Designing a nanobody against a CAP domain protein

The target is a CAP domain-containing protein from Actinomycetes, possibly a single domain of it. Its site consists mostly of loops, with aromatic side chains set among polar and acidic ones.

Target sequence: MTSLEKQVFDNVNAQRTANGCAALVVDASLQKAAHDYAAEMVRTHNFSHTSASGKSPTDRVKDAGYTRGGVGENIAMGFEGDPNGVVNNATYGWMSSSGHRANILNCGYTRTGVGYDSGNIDPNYADGSWVQVFG

Starting nanobody: EVQLVESGGGLVQAGGFLRLSCELRGSDFKYIIMAWFRQAPGKEREFVAGMGKKATYAEFVKGRFTISRDNAKSTVYLQMSSLKPEDTAIYFCARLKPYGSVYVPEDYEYWGRGTQVTVSS

Backbone model:
Amino acid sequence: MTSLEKQVFDNVNAQRTANGCAALVVDASLQKAAHDYAAEMVRTHNFSHTSASGKSPTDRVKDAGYTRGGVGENIAMGFEGDPNGVVNNATYGWMSSSGHRANILNCGYTRTGVGYDSGNIDPNYADGSWVQVFG
Amino acid sequence: EVQLVESGGGLVQAGGFLRLSCELRGSDFKYIIMAWFRQAPGKEREFVAGMGKKATYAEFVKGRFTISRDNAKSTVYLQMSSLKPEDTAIYFCARLKPYGSVYVPEDYEYWGRGTQVTVSS
């Protein structure tokens, strides 16, 4: 887990504990899946939960060795190197989007991985590719 | 409350120039995409230029208009030159929804009231 990935992880866990959920722990397979997908979205210029080769978040975590079911995924592009913005920005952060917030505040998740790539997914948007996977 | 405040419109002769300004109030400015649209009487609102990380231009104004931003002032500008009577319209600024399409007016969630540009022949 890189420094910026850890800062996303810490910001998400702060939100979880403030809202009555247990903090997530890093899972090595989820971490690999999230990190690799953040880079893949940059390489393929594809901002989607479905990869350019047609793989779902479930497929990607299984490919990385994750054997449990029931995964969720949050993605973002932009924010440059601002992990607090990704989670907490009042206009565009994950906590300001009901679908993304629902993943963060799902107390049933216990494991996570976070990916960041400094590259650009879409030329109209700022640099930054961010993935969080929950399990 | 999010507000977009346009200024700089007016009457100008063909071949002239104007600078439009749009200030965004009540919102983060750093990560957003802002755009200018225009609407002539009896026509649909159409994309003119967008400003995110880079500038994007409609084909009909490319080379004549320049969009820019000043993050310290939370403002986007449209520098218009070589104006033609066909450029006569109300010019609106707008803020794009997260991950919206720059060219699609339905993907813009906040709009200014507009500023009139009139180009006389």

Numbering is sequential along each chain, without an antibody scheme. At the start, the binder's CDR1 loop lies against target Phe79 and Tyr92, CDR2 follows the target loop from Pro123 to Asp127, and CDR3 reaches target Phe47 and Met77.

All structures and binding changes here are computed, not measured in a lab. Each mutant makes one or more swaps in the template, the best binder so far.

1. Does Asp28Gln with Lys53Met leave predicted binding unchanged? Result: No, it goes down. In the template, binder Asp28 hydrogen-bonds to target Asn89, and binder Lys53 forms a salt bridge with target Asp127. Methionine cannot make that bridge, which may matter, but the mutant has no reliable bound structure and neither swap can be singled out.

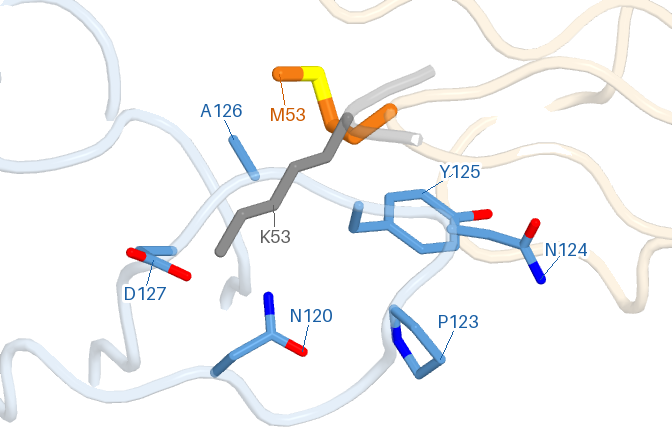
Lys53Met beside target Asn124, Tyr125 and Asp127, with the old side chain gray, the new one orange and target residues blue. Each close-up shows one of several predicted models, with close polar atoms joined by dashes; some don't hold up in repeat predictions, and the text doesn't count them.

2. Is the Lys97Pro mutant a weaker or stronger partner for the target? Result: Weaker, by prediction. Binder Lys97 only grazes target Tyr92 and Tyr125, yet the mutant cannot be placed with confidence. Proline restricts the backbone and removes its amide hydrogen, so it may distort CDR3.

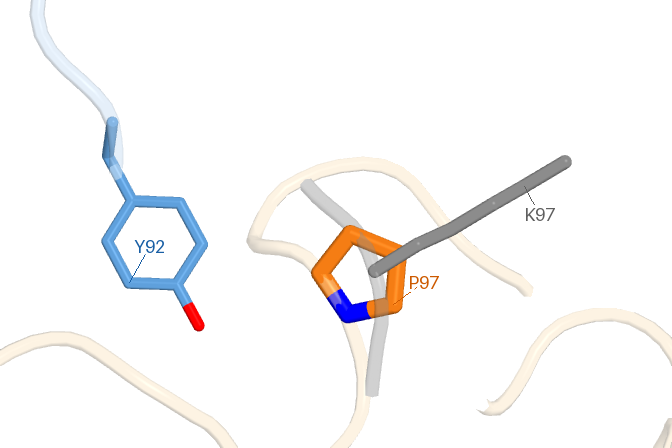
Lys97Pro laid onto the earlier design's pose, near target Tyr92.

3. Is the mutant with Tyr31Trp and Ile32Ala expected to bind less well than the template? Result: No, it is predicted to bind far better, and it becomes the template. Binder Trp31 keeps tyrosine's contacts with target Phe79 and Tyr92, gives up the hydrogen bond to Asp82, and reaches Glu80 and Ala126. Binder Ala32 hardly meets target Tyr92, where isoleucine rested.

Binder Asp28 now lies against that ring and binder Ser27 hydrogen-bonds to target Thr91, while binder Leu96 loses its backbone bond to target Tyr92. A broader ring beside a smaller neighbor may seat CDR1 better.

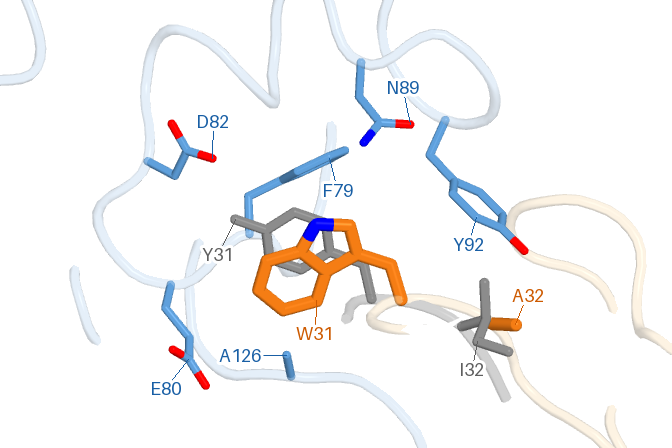
Tyr31Trp and Ile32Ala among target Phe79, Glu80, Asp82, Tyr92 and Ala126.

4. Is it true that Gly52Ala, Leu96Ile and Tyr99Arg together would leave binding unaffected? Result: No, predicted binding drops sharply. In the template, binder Tyr99 sits against target Phe47, Ala76 and Met77, while binder Gly52 and Leu96 skim target Asn124 and Tyr125, respectively. Charged arginine seems ill suited to tyrosine's nonpolar patch, but with three swaps and no dependable pose, the cause is uncertain.

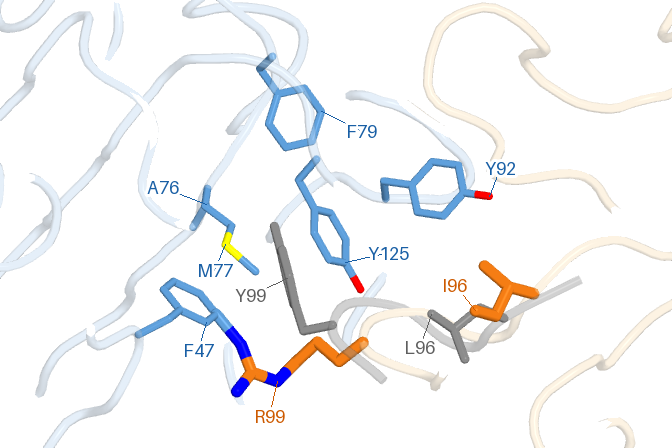
Tyr99Arg and Leu96Ile with target Phe47, Ala76, Met77 and Tyr125.

5. Is the nanobody predicted to bind better with Trp31Arg? Result: No, worse. Binder Arg31 still touches target Phe79 and Tyr92 and adds a salt bridge to Asp82, but loses Glu80 and Ala126. The charge pair apparently cannot make up for tryptophan's broad, flat surface.

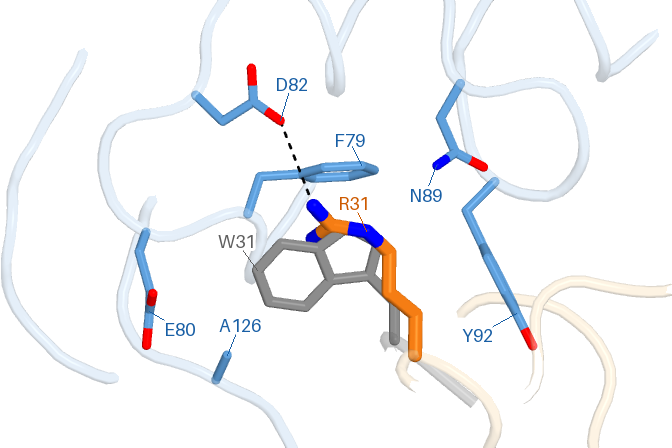
Trp31Arg among target Phe79, Glu80, Asp82, Tyr92 and Ala126.

6. Does Pro105Glu leave computed binding unchanged? Result: No, it goes up, and the swap joins the template. Neither residue at this CDR3 position makes lasting contact with the target, so contacts do not explain the gain. Altered loop flexibility or charge is a possibility.

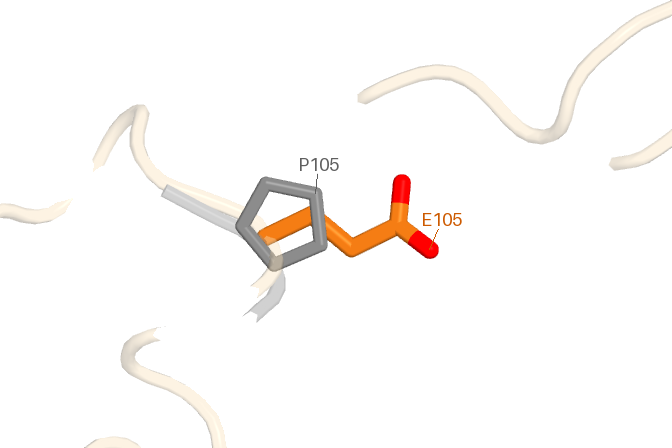
Pro105Glu, with no target residue close enough to draw.

7. Is the Ala32Leu mutant a weaker or stronger partner? Result: Much weaker, the prediction suggests. Binder Leu32 presses against target Tyr92, which alanine only brushes. More contact need not be better: bulk here may keep the rest of CDR1 from settling around the ring.

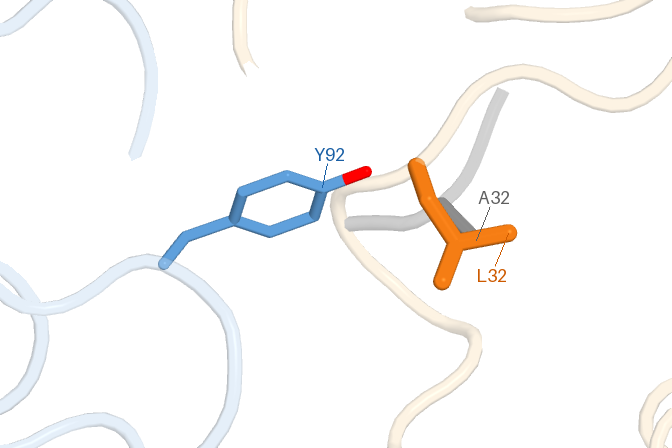
Ala32Leu beside target Tyr92.

8. Is the nanobody expected to bind less well with Asp28Glu and Ile33Gln? Result: Yes, predicted binding is much weaker. Binder Asp28 hydrogen-bonds to target Asn89 and Thr91 and rests on Tyr92, whereas the longer glutamate scarcely engages any of them. Binder Gln33 stays against target Tyr125 but trades isoleucine's packing on target Asn124 for a hydrogen bond to its backbone.

Binder Tyr99 gains contact with target Tyr125, but binder Gly100 loses its backbone bond to that residue and binder Val102 leaves target Asn124. Either swap could be unsettling the fit.

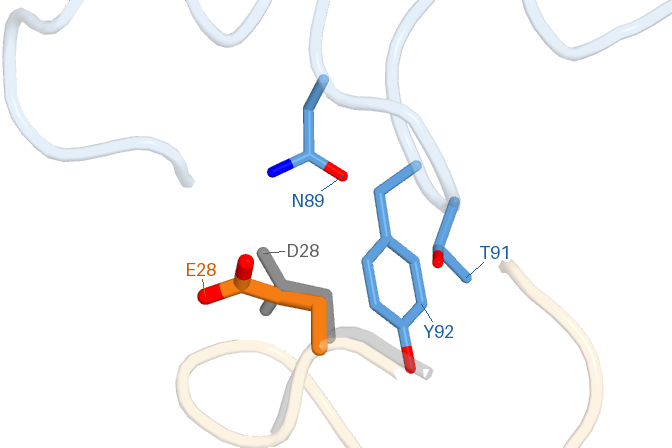
Asp28Glu beside target Asn89, Thr91 and Tyr92.

9. Is it true that Glu106Ala would leave binding unaffected? Result: Yes, predicted binding is essentially the same, and the template keeps Glu106. Neither side chain touches the target consistently, which fits a position that contributes little.

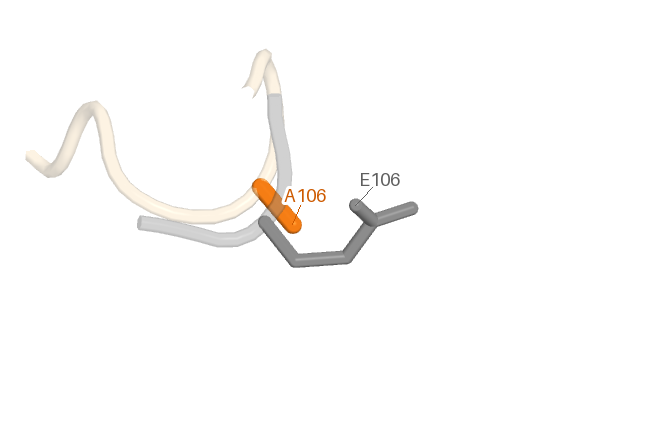
Glu106Ala, with no target residue near enough to show.

10. Is the nanobody predicted to bind better with Thr56Asn, Tyr103Asp and Glu106Ala? Result: Yes, better, and all three enter the template. Binder Asn56 hydrogen-bonds to target Asn124 as threonine does, binder positions 103 and 106 make no persistent contact, and binder Tyr99 gains packing against target Tyr125. Since Glu106Ala alone is neutral, the other swaps are likelier contributors, though their effects cannot be separated.

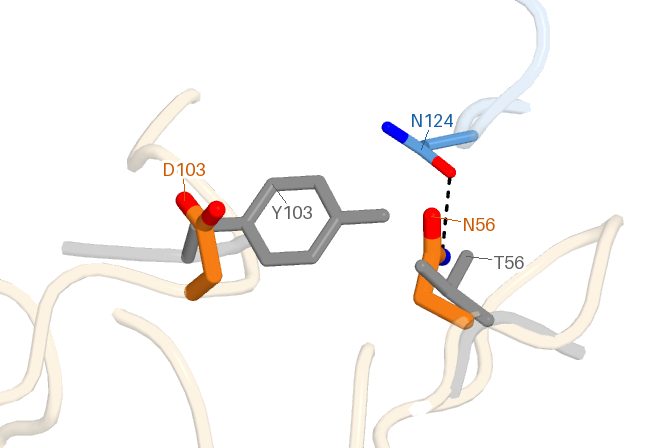
Thr56Asn and Tyr103Asp, shown with target Asn124.

11. Does Lys53Thr with Tyr99Leu leave modelled binding unchanged? Result: No, it falls steeply. Binder Thr53 adds hydrogen bonds to the target backbone at Pro123 and Tyr125 but lacks lysine's salt bridge to target Asp127. Binder Leu99 still meets target Phe47 and Met77 but loses both packing and a backbone bond with Tyr125. The lost charge, the lost ring or both may outweigh the new bonds.

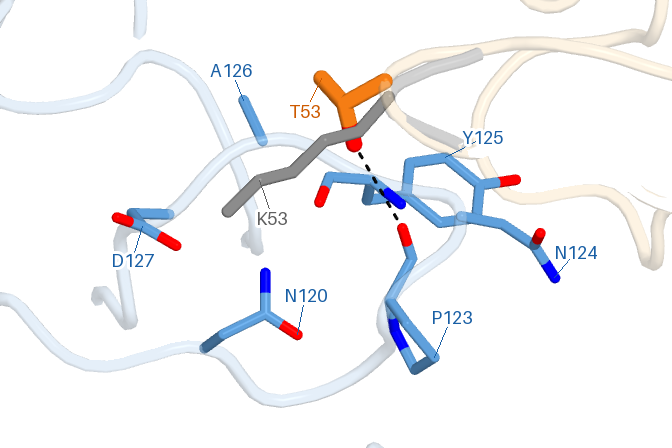
Lys53Thr beside the target loop from Pro123 to Asp127.

12. Is the Gly100Tyr mutant a weaker or stronger partner? Result: Far weaker, as modelled. Binder position 100 keeps its backbone bond to target Tyr125, and binder Tyr99 even gains a hydrogen bond to the backbone of target Met77. The contacts leave the loss unexplained, though the loop may need glycine's small size or backbone freedom.

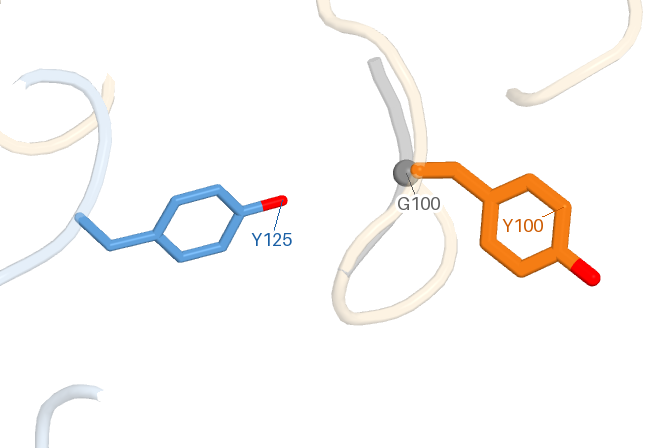
Gly100Tyr beside target Tyr125.

13. Is the mutant with Trp31Met and Ile33Leu expected to bind less well than the template? Result: Yes, a large loss is predicted. Binder Met31 retains target Phe79 and Tyr92 but misses Glu80 and Ala126. Binder Leu33 keeps isoleucine's contacts with target Asn124 and Tyr125, although binder Val102 slips off the former. Reduced coverage at position 31 and altered branching at 33 are both plausible causes.

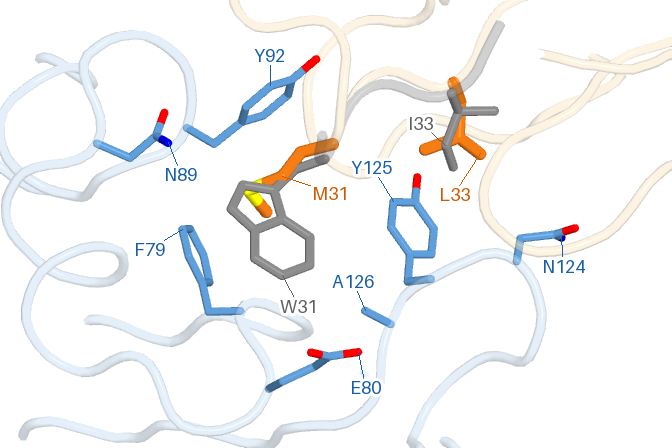
Trp31Met and Ile33Leu among target Phe79, Glu80, Tyr92, Asn124 and Tyr125.

14. Is it true that Gly52Asp would leave binding unaffected? Result: No, computed binding drops greatly. Binder Gly52 lightly touches target Asn124, and the mutant finds no convincing pose. An added side chain may crowd the spot where binder Lys53 pairs with the target backbone. That would also fit the earlier mutant containing Gly52Ala.

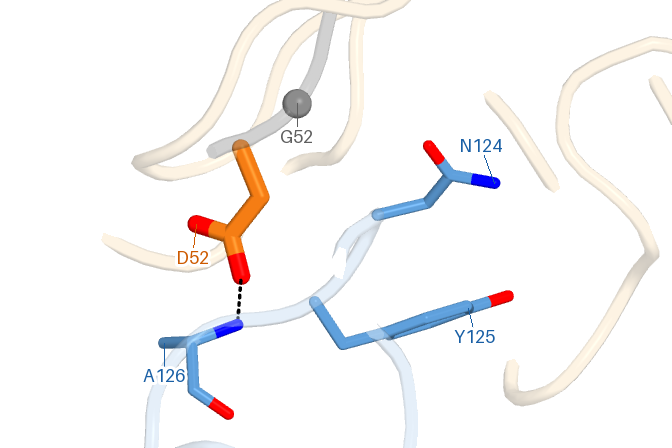
Gly52Asp near target Asn124, Tyr125 and Ala126.

15. Is the nanobody predicted to bind better with Trp31Phe, Ile33Leu and Leu96Thr? Result: No, far worse. Binder Phe31 meets the same target residues as tryptophan, and binder Thr96, like leucine, only skims target Tyr125. Binder Leu33 loses target Asn124, and binder Tyr99 stops packing against target Tyr125 while bonding to the backbone of Met77. A new salt bridge from binder Lys30 to target Glu80 does not rescue the mutant. Looser packing may be responsible, but no single swap can be blamed.

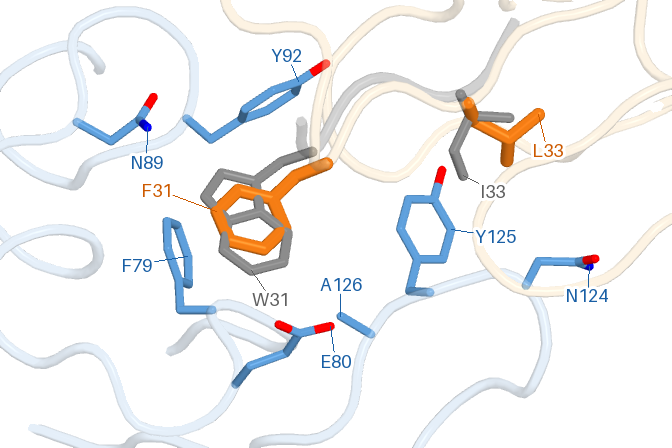
Trp31Phe and Ile33Leu among target Phe79, Glu80, Tyr92, Asn124 and Tyr125.

16. Does Ala32Ile leave predicted binding unchanged? Result: No, it goes far down. Restoring the starting isoleucine restores its packing against target Tyr92, but binder Asp28 comes off that ring and binder Ser27 loses its bond to target Thr91. This reversal shows that Ala32 matters in its own right and, with Ala32Leu, suggests that the position needs to stay small.

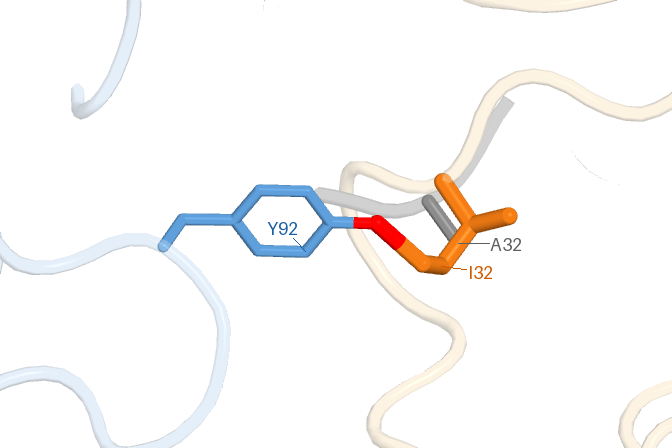
Ala32Ile beside target Tyr92.

17. Is the Asp28Ile mutant a weaker or stronger partner? Result: Weaker, by prediction. Binder Ile28 still lies against target Tyr92, but its nonpolar side chain cannot hydrogen-bond to target Asn89. A new bond from binder Tyr99 to the backbone of target Met77 does not compensate. Aspartate's short, polar shape seems to suit this spot, consistent with the mutants carrying glutamine or glutamate here.

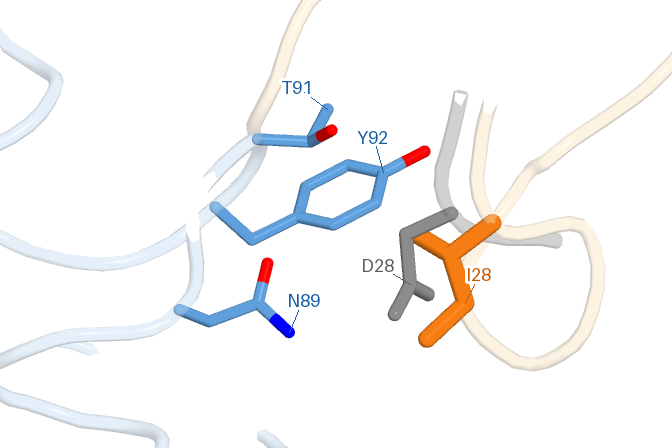
Asp28Ile beside target Asn89, Thr91 and Tyr92.

The best design overall is mutant 10, which carries Tyr31Trp, Ile32Ala, Thr56Asn, Tyr103Asp, Pro105Glu and Glu106Ala. It is predicted to bind far better than the starting nanobody, with moderate confidence in the modelled interface.

Final sequence: EVQLVESGGGLVQAGGFLRLSCELRGSDFKWAIMAWFRQAPGKEREFVAGMGKKANYAEFVKGRFTISRDNAKSTVYLQMSSLKPEDTAIYFCARLKPYGSVDVEADYEYWGRGTQVTVSS

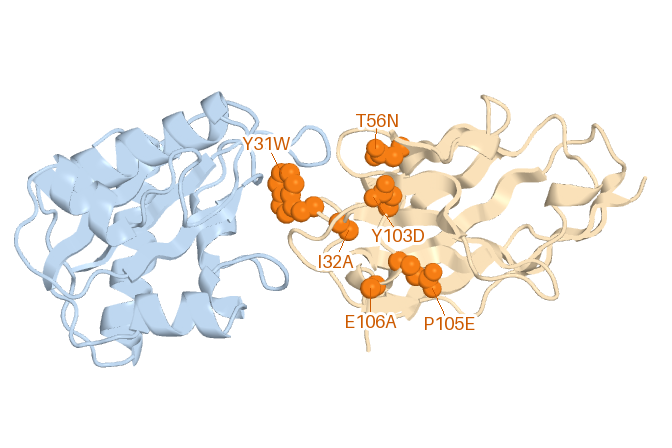
The whole final complex, with the target pale blue, the binder pale orange and side chains that differ from the start as orange spheres.

What does this target want from a binder? In CDR1, the predictions favor a broad tryptophan at 31 against target Phe79, Glu80, Tyr92 and Ala126, beside a small alanine at 32. They also favor polar Ser27 and Asp28 on the binder, bonding to target Thr91 and Asn89.

Along the target loop from Pro123 to Asp127, they favor binder glycines at 52 and 100. Combined swaps give less direct support for binder Ile33 against target Asn124 and Tyr125, a positive binder Lys53 opposite target Asp127, a hydrogen-bonding side chain at binder position 56, and an aromatic binder Tyr99 spanning target Phe47, Met77 and Tyr125. Away from the contacts, glutamate is preferred to proline at binder position 105.

The predictions argue against bulk at binder positions 32, 52 and 100, proline at 97, and giving up close packing merely to add a salt bridge or hydrogen bond.